Side-chain replacements in a minibinder against a Citrobacter colicin immunity protein

The target is a colicin immunity domain-containing protein from Citrobacter, or possibly a single domain of it. Its binding site is mostly helical, with exposed hydrophobic side chains set among acidic and basic ones and a loop along one edge.

Target sequence: MTNASLWLIDSFLSGALSASEFDKHYSVAWRNYRDSDDINEIDENTKLYVDCVFTALDLYCSDPKLRDDNYLDDCALLSEVASLNKRWRGSD

Starting binder, 93 residues: NRLKRQHEEIIAHLKELEKKLFELVPALSGVEREYIQRKLNFIRDYKKAFENLDMDSPDDYEFFKNSKNNMNQVIARFRKLIAKFEQKLKEAQ

The predicted pose of the binder on its target:
Amino acid sequence: MTNASLWLIDSFLSGALSASEFDKHYSVAWRNYRDSDDINEIDENTKLYVDCVFTALDLYCSDPKLRDDNYLDDCALLSEVASLNKRWRGSD
Amino acid sequence: NRLKRQHEEIIAHLKELEKKLFELVPALSGVEREYIQRKLNFIRDYKKAFENLDMDSPDDYEFFKNSKNNMNQVIARFRKLIAKFEQKLKEAQ
């Protein structure tokens, strides 16, 4: 479950998935992770990372007519997820 | 205690947001309807995650303690989004 979320994040960061493809699949993977029996066995830094990426997707909006200053376009989403990944890797 | 009350308050806020987003969807069309439906799906996921917390569990209690400020910020953003669309619908009459 967490592996699916981590796999999708890595695929997005590598460019294998577009922002819209990532958005489509990540919410399902996140929901499955939140519902999993073994969530309490996952370290806190990984849980924070995966949850913060979900919150970044909440802010993502591909349509500039709907987006305001507090929302992320495709490039800003990629930058935010990359920043979260760097922080997670630095936490051990 | 106070943290348990804050937990109940966040769930109540998420339920309120869910209700308002659910009512907005049929009043909109096209890309705006799809966008608000996406927002409703996020709120439902947040609500389920927080409703499923057992505040008598030390792990769930600690998760809530660490998550509540972020969730309050999410709630505030969704309130602004809802107000924007409600105003837009009012002006279209």
């Amino acid at each position: 479950m967490t592996n699916a979320s981590l796999w999708l994040i890595d695929s997005f960061l590598s460019g294998a998935l577009s922002a819209s493809e990532f958005d489509k699949h990540y919410s399902v993977a996140w929901r499955n992770y939140r519902d999993s029996d073994d969530i309490n066995e996952i370290d806190e830094n990984t849980k924070l990372y995966v949850d913060c990426v979900f919150t970044a997707l909440d802010l993502y909006c591909s349509d500039p007519k709907l987006r305001d200053d507090n929302y992320l376009d495709d490039c800003a989403l990629l930058s935010e997820v990359a920043s979260l990944n760097k922080r997670w890797r630095g936490s051990d | 205690n106070r943290l348990k009350r804050q937990h109940e308050e966040i769930i109540a806020h998420l339920k309120e947001l869910e209700k308002k987003l659910f009512e907005l969807v049929p009043a909109l069309s096209g890309v705006e309807r799809e966008y608000i439906q996406r927002k409703l799906n996020f709120i439902r996921d947040y609500k389920k995650a927080f409703e499923n917390l057992d505040m008598d569990s030390p792990d769930d209690y600690e998760f809530f303690k660490n998550s509540k400020n972020n969730m309050n910020q999410v709630i505030a953003r969704f309130r602004k989004l809802i107000a924007k669309f409600e105003q837009k619908l009012k002006e279209a009459q």

All structures and outcomes here are computed, and none comes from an experiment. Each mutant is compared with the parent, the best design up to that point, and every replacement is in the binder.

The starting binder meets the target through its second and third helices. On helix 2, Y35 and F42 make packing contacts, while R38, D45 and K48 form salt bridges with target D23, R31 and D35, respectively. Binder K39, F42 and Y46 gather around target D58, joined from helix 3 by R77 and F78.

R77K goes down as unfavorable in its predicted effect on binding. In the parent, this helix 3 arginine forms a salt bridge with target D58 and rests against L59. The mutant cannot be placed on the target reliably. Lysine keeps the charge, so the reach or flat guanidinium group of arginine may matter. R77 stays.

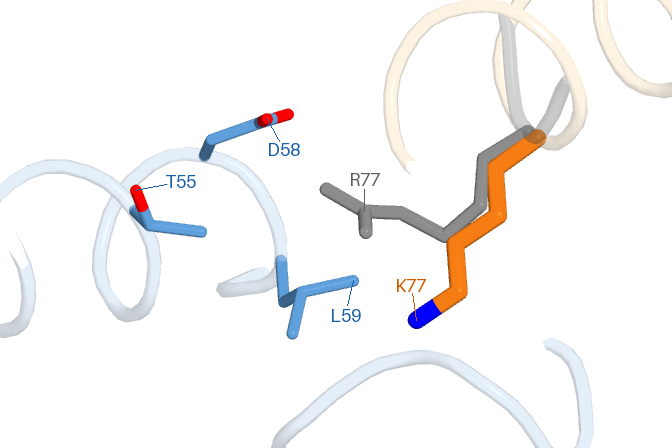
R77K overlaid on the parent's pose near target T55, D58 and L59, with the old side chain gray, the new one orange and target residues blue. Each close-up shows one of several predicted models, with close polar atoms joined by dashes; the text goes by what most predictions agree on, which may be fewer bonds.

With K39G, the mutant is predicted to bind more loosely than the parent. K39, on helix 2, engages target D58 through both a salt bridge and a hydrogen bond to its backbone. Glycine has no side chain for either job and also tends to destabilize helices. Either could contribute, though there is no dependable model of this complex to inspect. The lysine is kept.

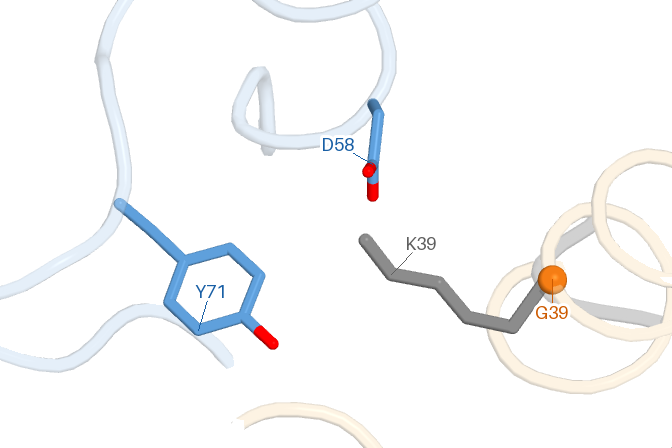
K39G superimposed on the parent's pose, with target D58 and Y71.

In the calculations, R77F is predicted to weaken binding. Phenylalanine could in principle cover target L59, but it cannot pair with D58 as the arginine does. The mutant's position on the target is uncertain, so this remains a chemical guess. The parent is unchanged.

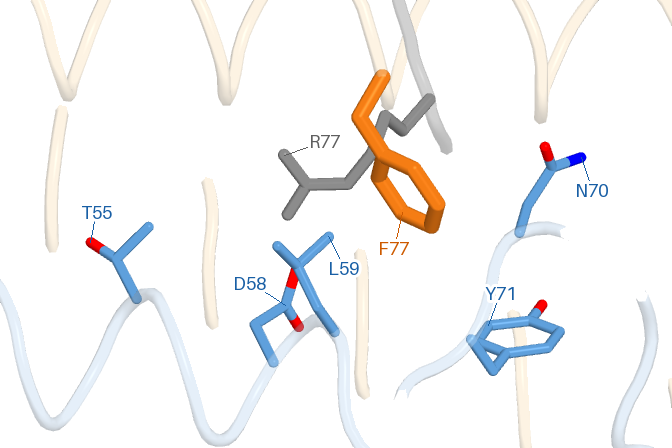
R77F beside target T55, D58, L59, N70 and Y71.

I read F42R as a predicted loss for binding. The parent's ring projects from helix 2 onto target F54, L57 and D58. No convincing bound arrangement emerges with arginine, which probably fits poorly because it brings a charge to the nonpolar side chains of target F54 and L57. F42 is retained.

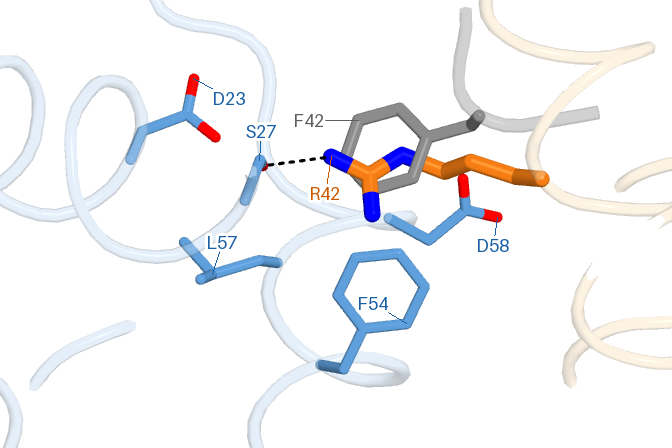
F42R among target D23, S27, F54, L57 and D58.

For this binder, E32D is expected to hinder binding. E32, on helix 2, only grazes target L66, yet shortening it by a methylene leaves the binding mode unresolved. The contacts do not explain this, although the lower helix propensity of aspartate is a possible cause. The replacement is dropped.

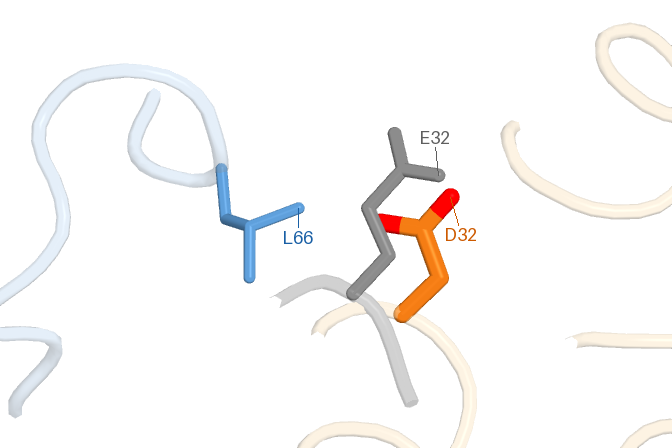
E32D next to target L66.

The computed effect of D45W on binding is unfavorable. D45, on helix 2, pairs with target R31 and lies against F54, while the mutant has no trustworthy placement. Tryptophan removes the negative charge and adds considerable bulk, and either change may be unwelcome here. The aspartate remains.

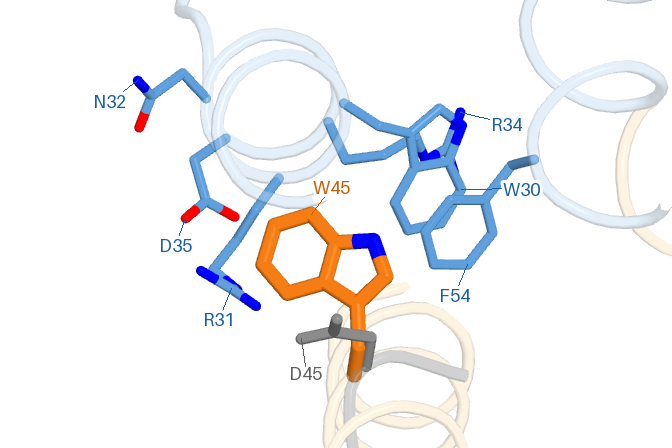
D45W overlaid on the parent's pose, with target W30, R31, N32, R34, D35 and F54.

V74Y gives a mutant modelled as a looser binder than the parent. The helix 3 valine makes only glancing contact with target T55 and D58. Light contact need not mean spare room, and tyrosine may crowd the interface, but the complex is too uncertain to confirm that. V74 stays.

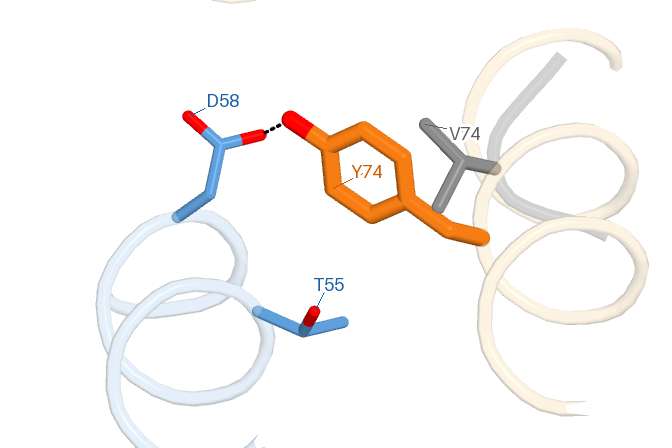
V74Y near target T55 and D58.

In the calculations, Y35F is predicted to strengthen binding. The helix 2 tyrosine lies against C61 and L66 in the target's loop. Phenylalanine keeps those contacts and adds target Y71, which suggests that the ring settles into this largely nonpolar patch more easily without its hydroxyl. The Y35F mutant becomes the parent.

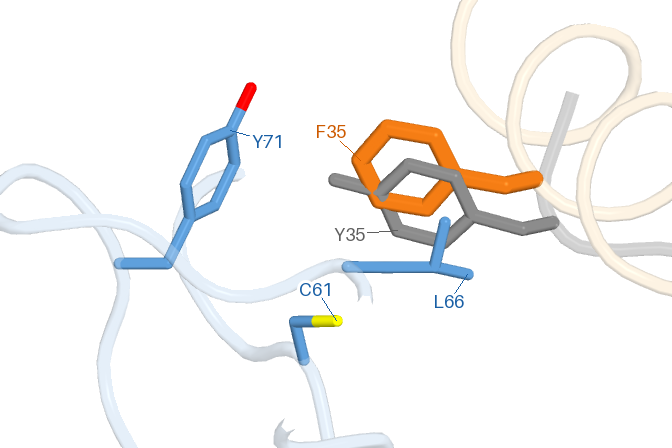
Y35F with target C61, L66 and Y71.

I take K39N to be a large predicted loss for binding. In this parent, K39 leans on target Y71 as well as holding the side chain and backbone of D58. The mutant yields no reliable complex. Asparagine is short and neutral, and together with the glycine result this points to a need for length and positive charge. K39 is kept.

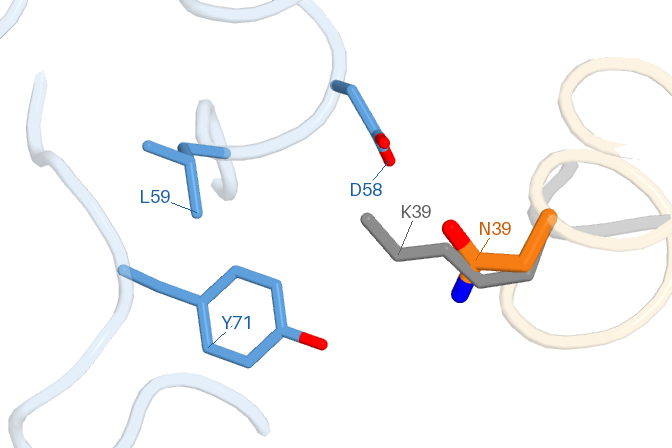
K39N superimposed on the parent's pose, with target D58, L59 and Y71.

For this binder, F78Y is predicted to help binding greatly. The helix 3 phenylalanine already sits against target D58, and tyrosine preserves that packing while adding a hydrogen bond to it. A carboxylate partly shielded from water benefits from a donor, which plausibly explains the gain. Contacts also shift around target R34: binder D45 gains a salt bridge and a backbone hydrogen bond to it, K48 now lies against it, and A49 loses its backbone hydrogen bond there. The parent is now Y35F+F78Y.

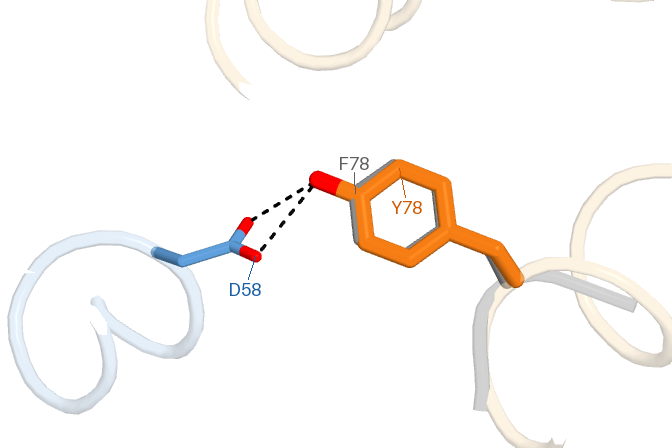
F78Y beside target D58.

Y78T registers as unfavorable for predicted binding. Threonine also carries a hydroxyl, but it makes no lasting contact with the target, so both the packing and the hydrogen bond at target D58 disappear. Binder N70 gains a hydrogen bond to target T55, binder V74 packs against T55, and binder R38 bonds to the D58 backbone, without making up the difference. The ring seems necessary to deliver the hydroxyl, and Y78 stays.

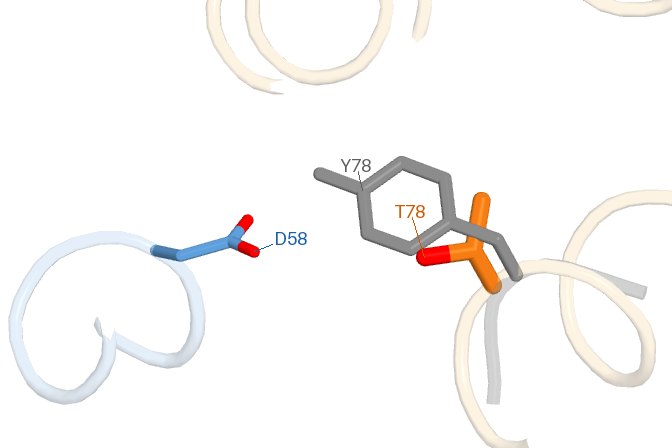
Y78T beside target D58.

With D59N, the mutant is predicted to bind about as tightly as the parent. Binder D59, on helix 3, sits close to the like-charged target E44, and the neutral asparagine merely brushes that residue. Any repulsion relieved appears minor, perhaps because water screens it. The replacement is not carried forward.

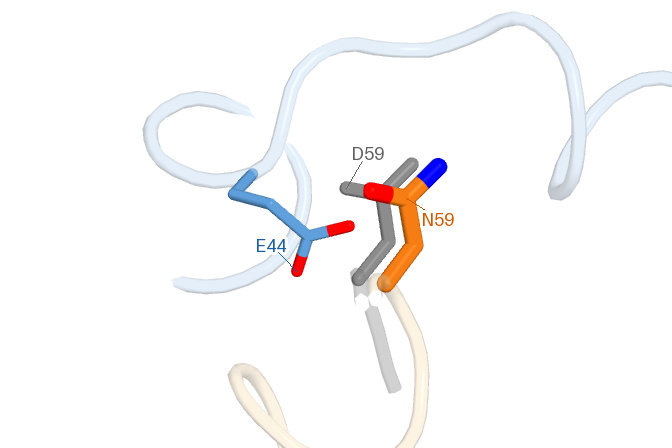
D59N near target E44.

In the calculations, R38W is predicted to weaken binding severely. From helix 2, R38 forms a salt bridge with target D23 and a hydrogen bond to the backbone of L57. Tryptophan makes neither and only skims target D23 and S27. Binder D45 and K48 also lose their contacts with target R34, so the arginine may help seat the whole helix. It is retained.

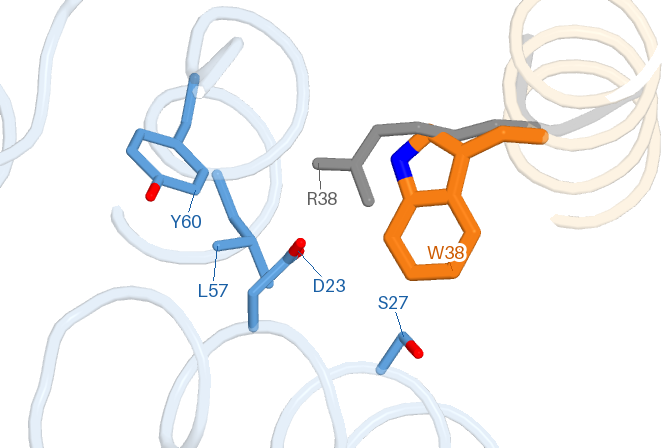
R38W among target D23, S27, L57 and Y60.

I see Y46T as a large loss for computed binding. This helix 2 tyrosine lies over target F54 and D58 and hydrogen-bonds to the latter, whereas threonine scarcely reaches F54. Binder F42 also trades its contact with target L57 for one with T55. The short side chain likely leaves a gap in the middle of the interface and deprives D58 of a donor. Y46 remains.

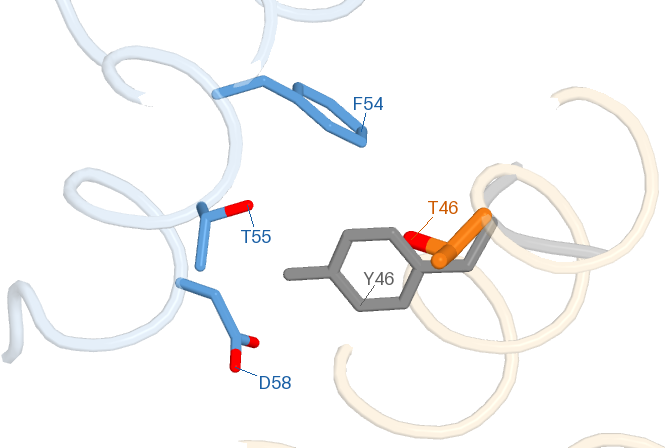
Y46T with target F54, T55 and D58.

For the Y35F+F78Y parent, R77F is expected to hinder binding. Phenylalanine keeps the contact with target L59 and extends to target N70 and Y71, but the salt bridge to D58 is gone, and binder K39 loses its contact with Y71. The wider packing apparently does not repay those losses. The direction matches that in the starting design, and R77 stays.

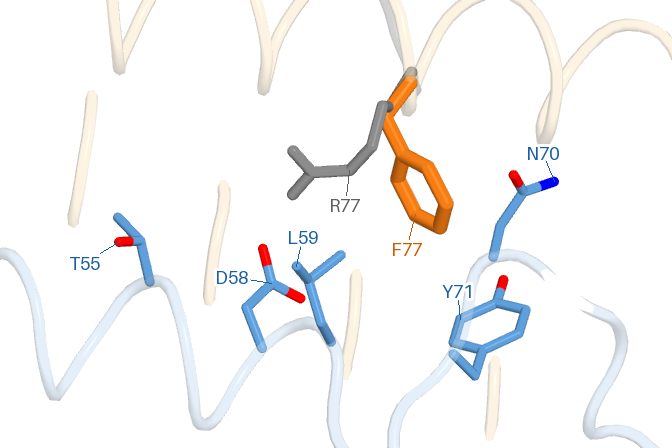
R77F in the Y35F+F78Y background, with target T55, D58, L59, N70 and Y71.

The predicted effect of Y46H on binding is essentially null. Histidine gives up the tyrosine's packing against target D58 but keeps the hydrogen bond to it and the contact with F54. Set beside threonine, this suggests that the position needs a ring with a donor, which either residue can supply. The parent keeps Y46.

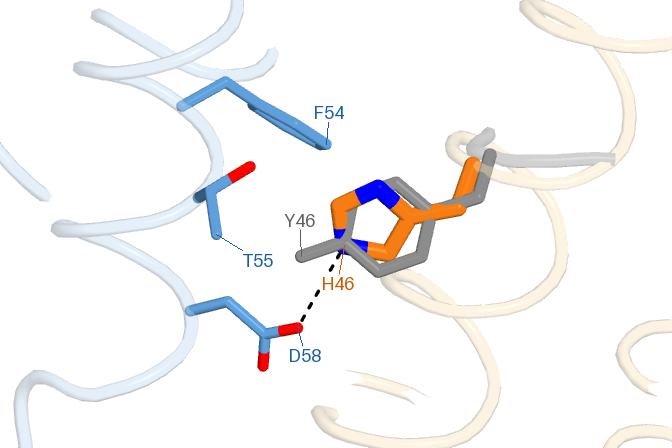
Y46H with target F54, T55 and D58.

F63H gives a mutant modelled as a far tighter binder than the parent. The helix 3 phenylalanine rests on target K47 and L48. Histidine holds those contacts, packs against target E44 as well, and hydrogen-bonds to E44 and D51. Further hydrogen bonds appear from binder N52 to target D35 and from binder N66 to target E44. A polar ring seems to suit this patch because it covers the nonpolar surface while satisfying the neighboring acids. The parent becomes Y35F+F63H+F78Y.

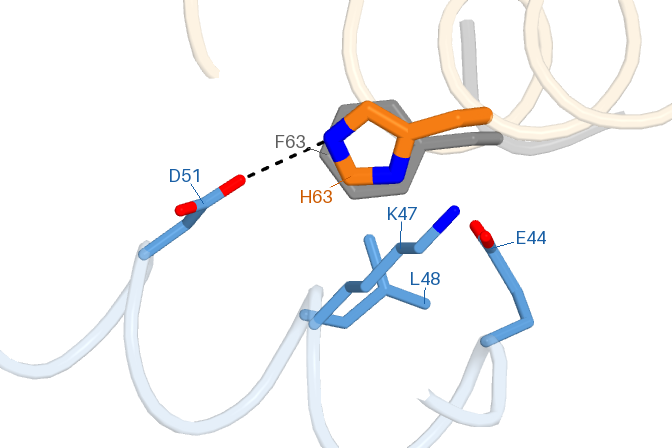
F63H among target E44, K47, L48 and D51.

In the calculations, D45E is predicted to leave binding about the same. Glutamate reproduces the aspartate's salt bridges with target R31 and R34, its backbone hydrogen bond to R34 and its contact with F54, adding some packing against R31. Given the tryptophan result, charge appears to matter more than exact length. D45 is kept.

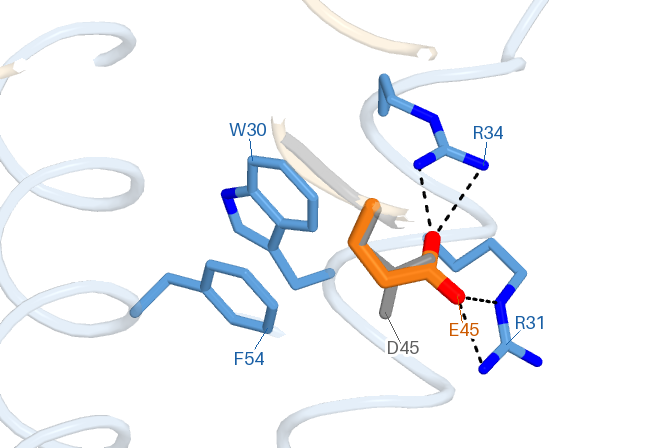
D45E near target W30, R31, R34 and F54.

I read L81S as making no real difference to predicted binding. Leucine and serine at this helix 3 position both have only marginal contact with target Y71, so there is probably little interaction to lose. The parent is unchanged.

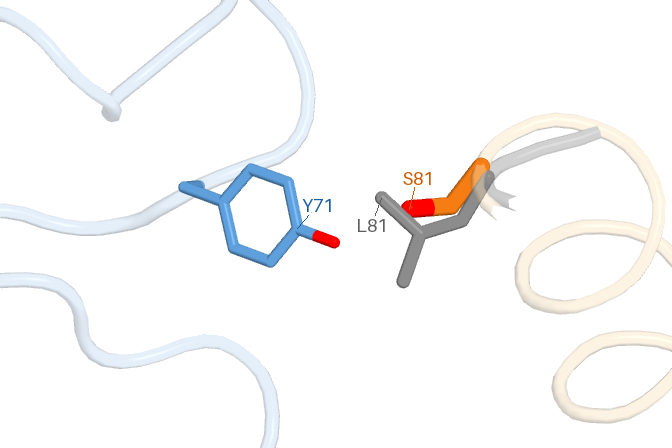
L81S next to target Y71.

The best design of the series is Y35F+F63H+F78Y. It is predicted to bind far better than the starting design, and its interface is modelled with confidence.

Final sequence: NRLKRQHEEIIAHLKELEKKLFELVPALSGVEREFIQRKLNFIRDYKKAFENLDMDSPDDYEHFKNSKNNMNQVIARYRKLIAKFEQKLKEAQ

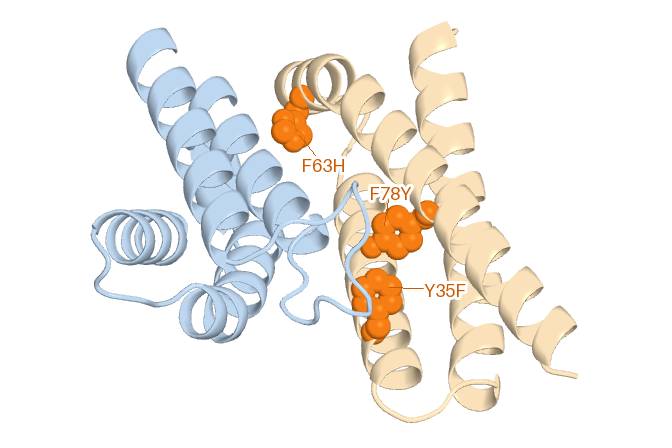
The whole final complex, with the target pale blue, the binder pale orange and the side chains of Y35F+F63H+F78Y as orange spheres.

The predictions favor a binder that surrounds target D58 with donors long enough to reach it: lysine at binder position 39, tyrosine or histidine at 46, and tyrosine at 78. They favor nonpolar rings on the neighboring patches, with F42 against target F54 and L57, and F35 against target C61, L66 and Y71. Where target K47 and L48 are flanked by E44 and D51, histidine is much preferred to phenylalanine at binder position 63.

Complementary charges complete the modelled interface, with binder R38 facing target D23, either acid at 45 facing target R31 and R34, and the untested K48 and K84 facing target D35 and D68. Arginine is preferred at 77, although in the final complex it only packs against target L59, so its value may not rest on a salt bridge alone. Binder positions 59 and 81 tolerate the replacements tried.

The predictions argue against short side chains at binder positions 39, 46 and 78, against aromatic rings in place of the charges at 38, 45 and 77, and against arginine at 42. Even the lightly contacting positions 32 and 74 call for care, with glutamate favored over aspartate at the first and valine over tyrosine at the second.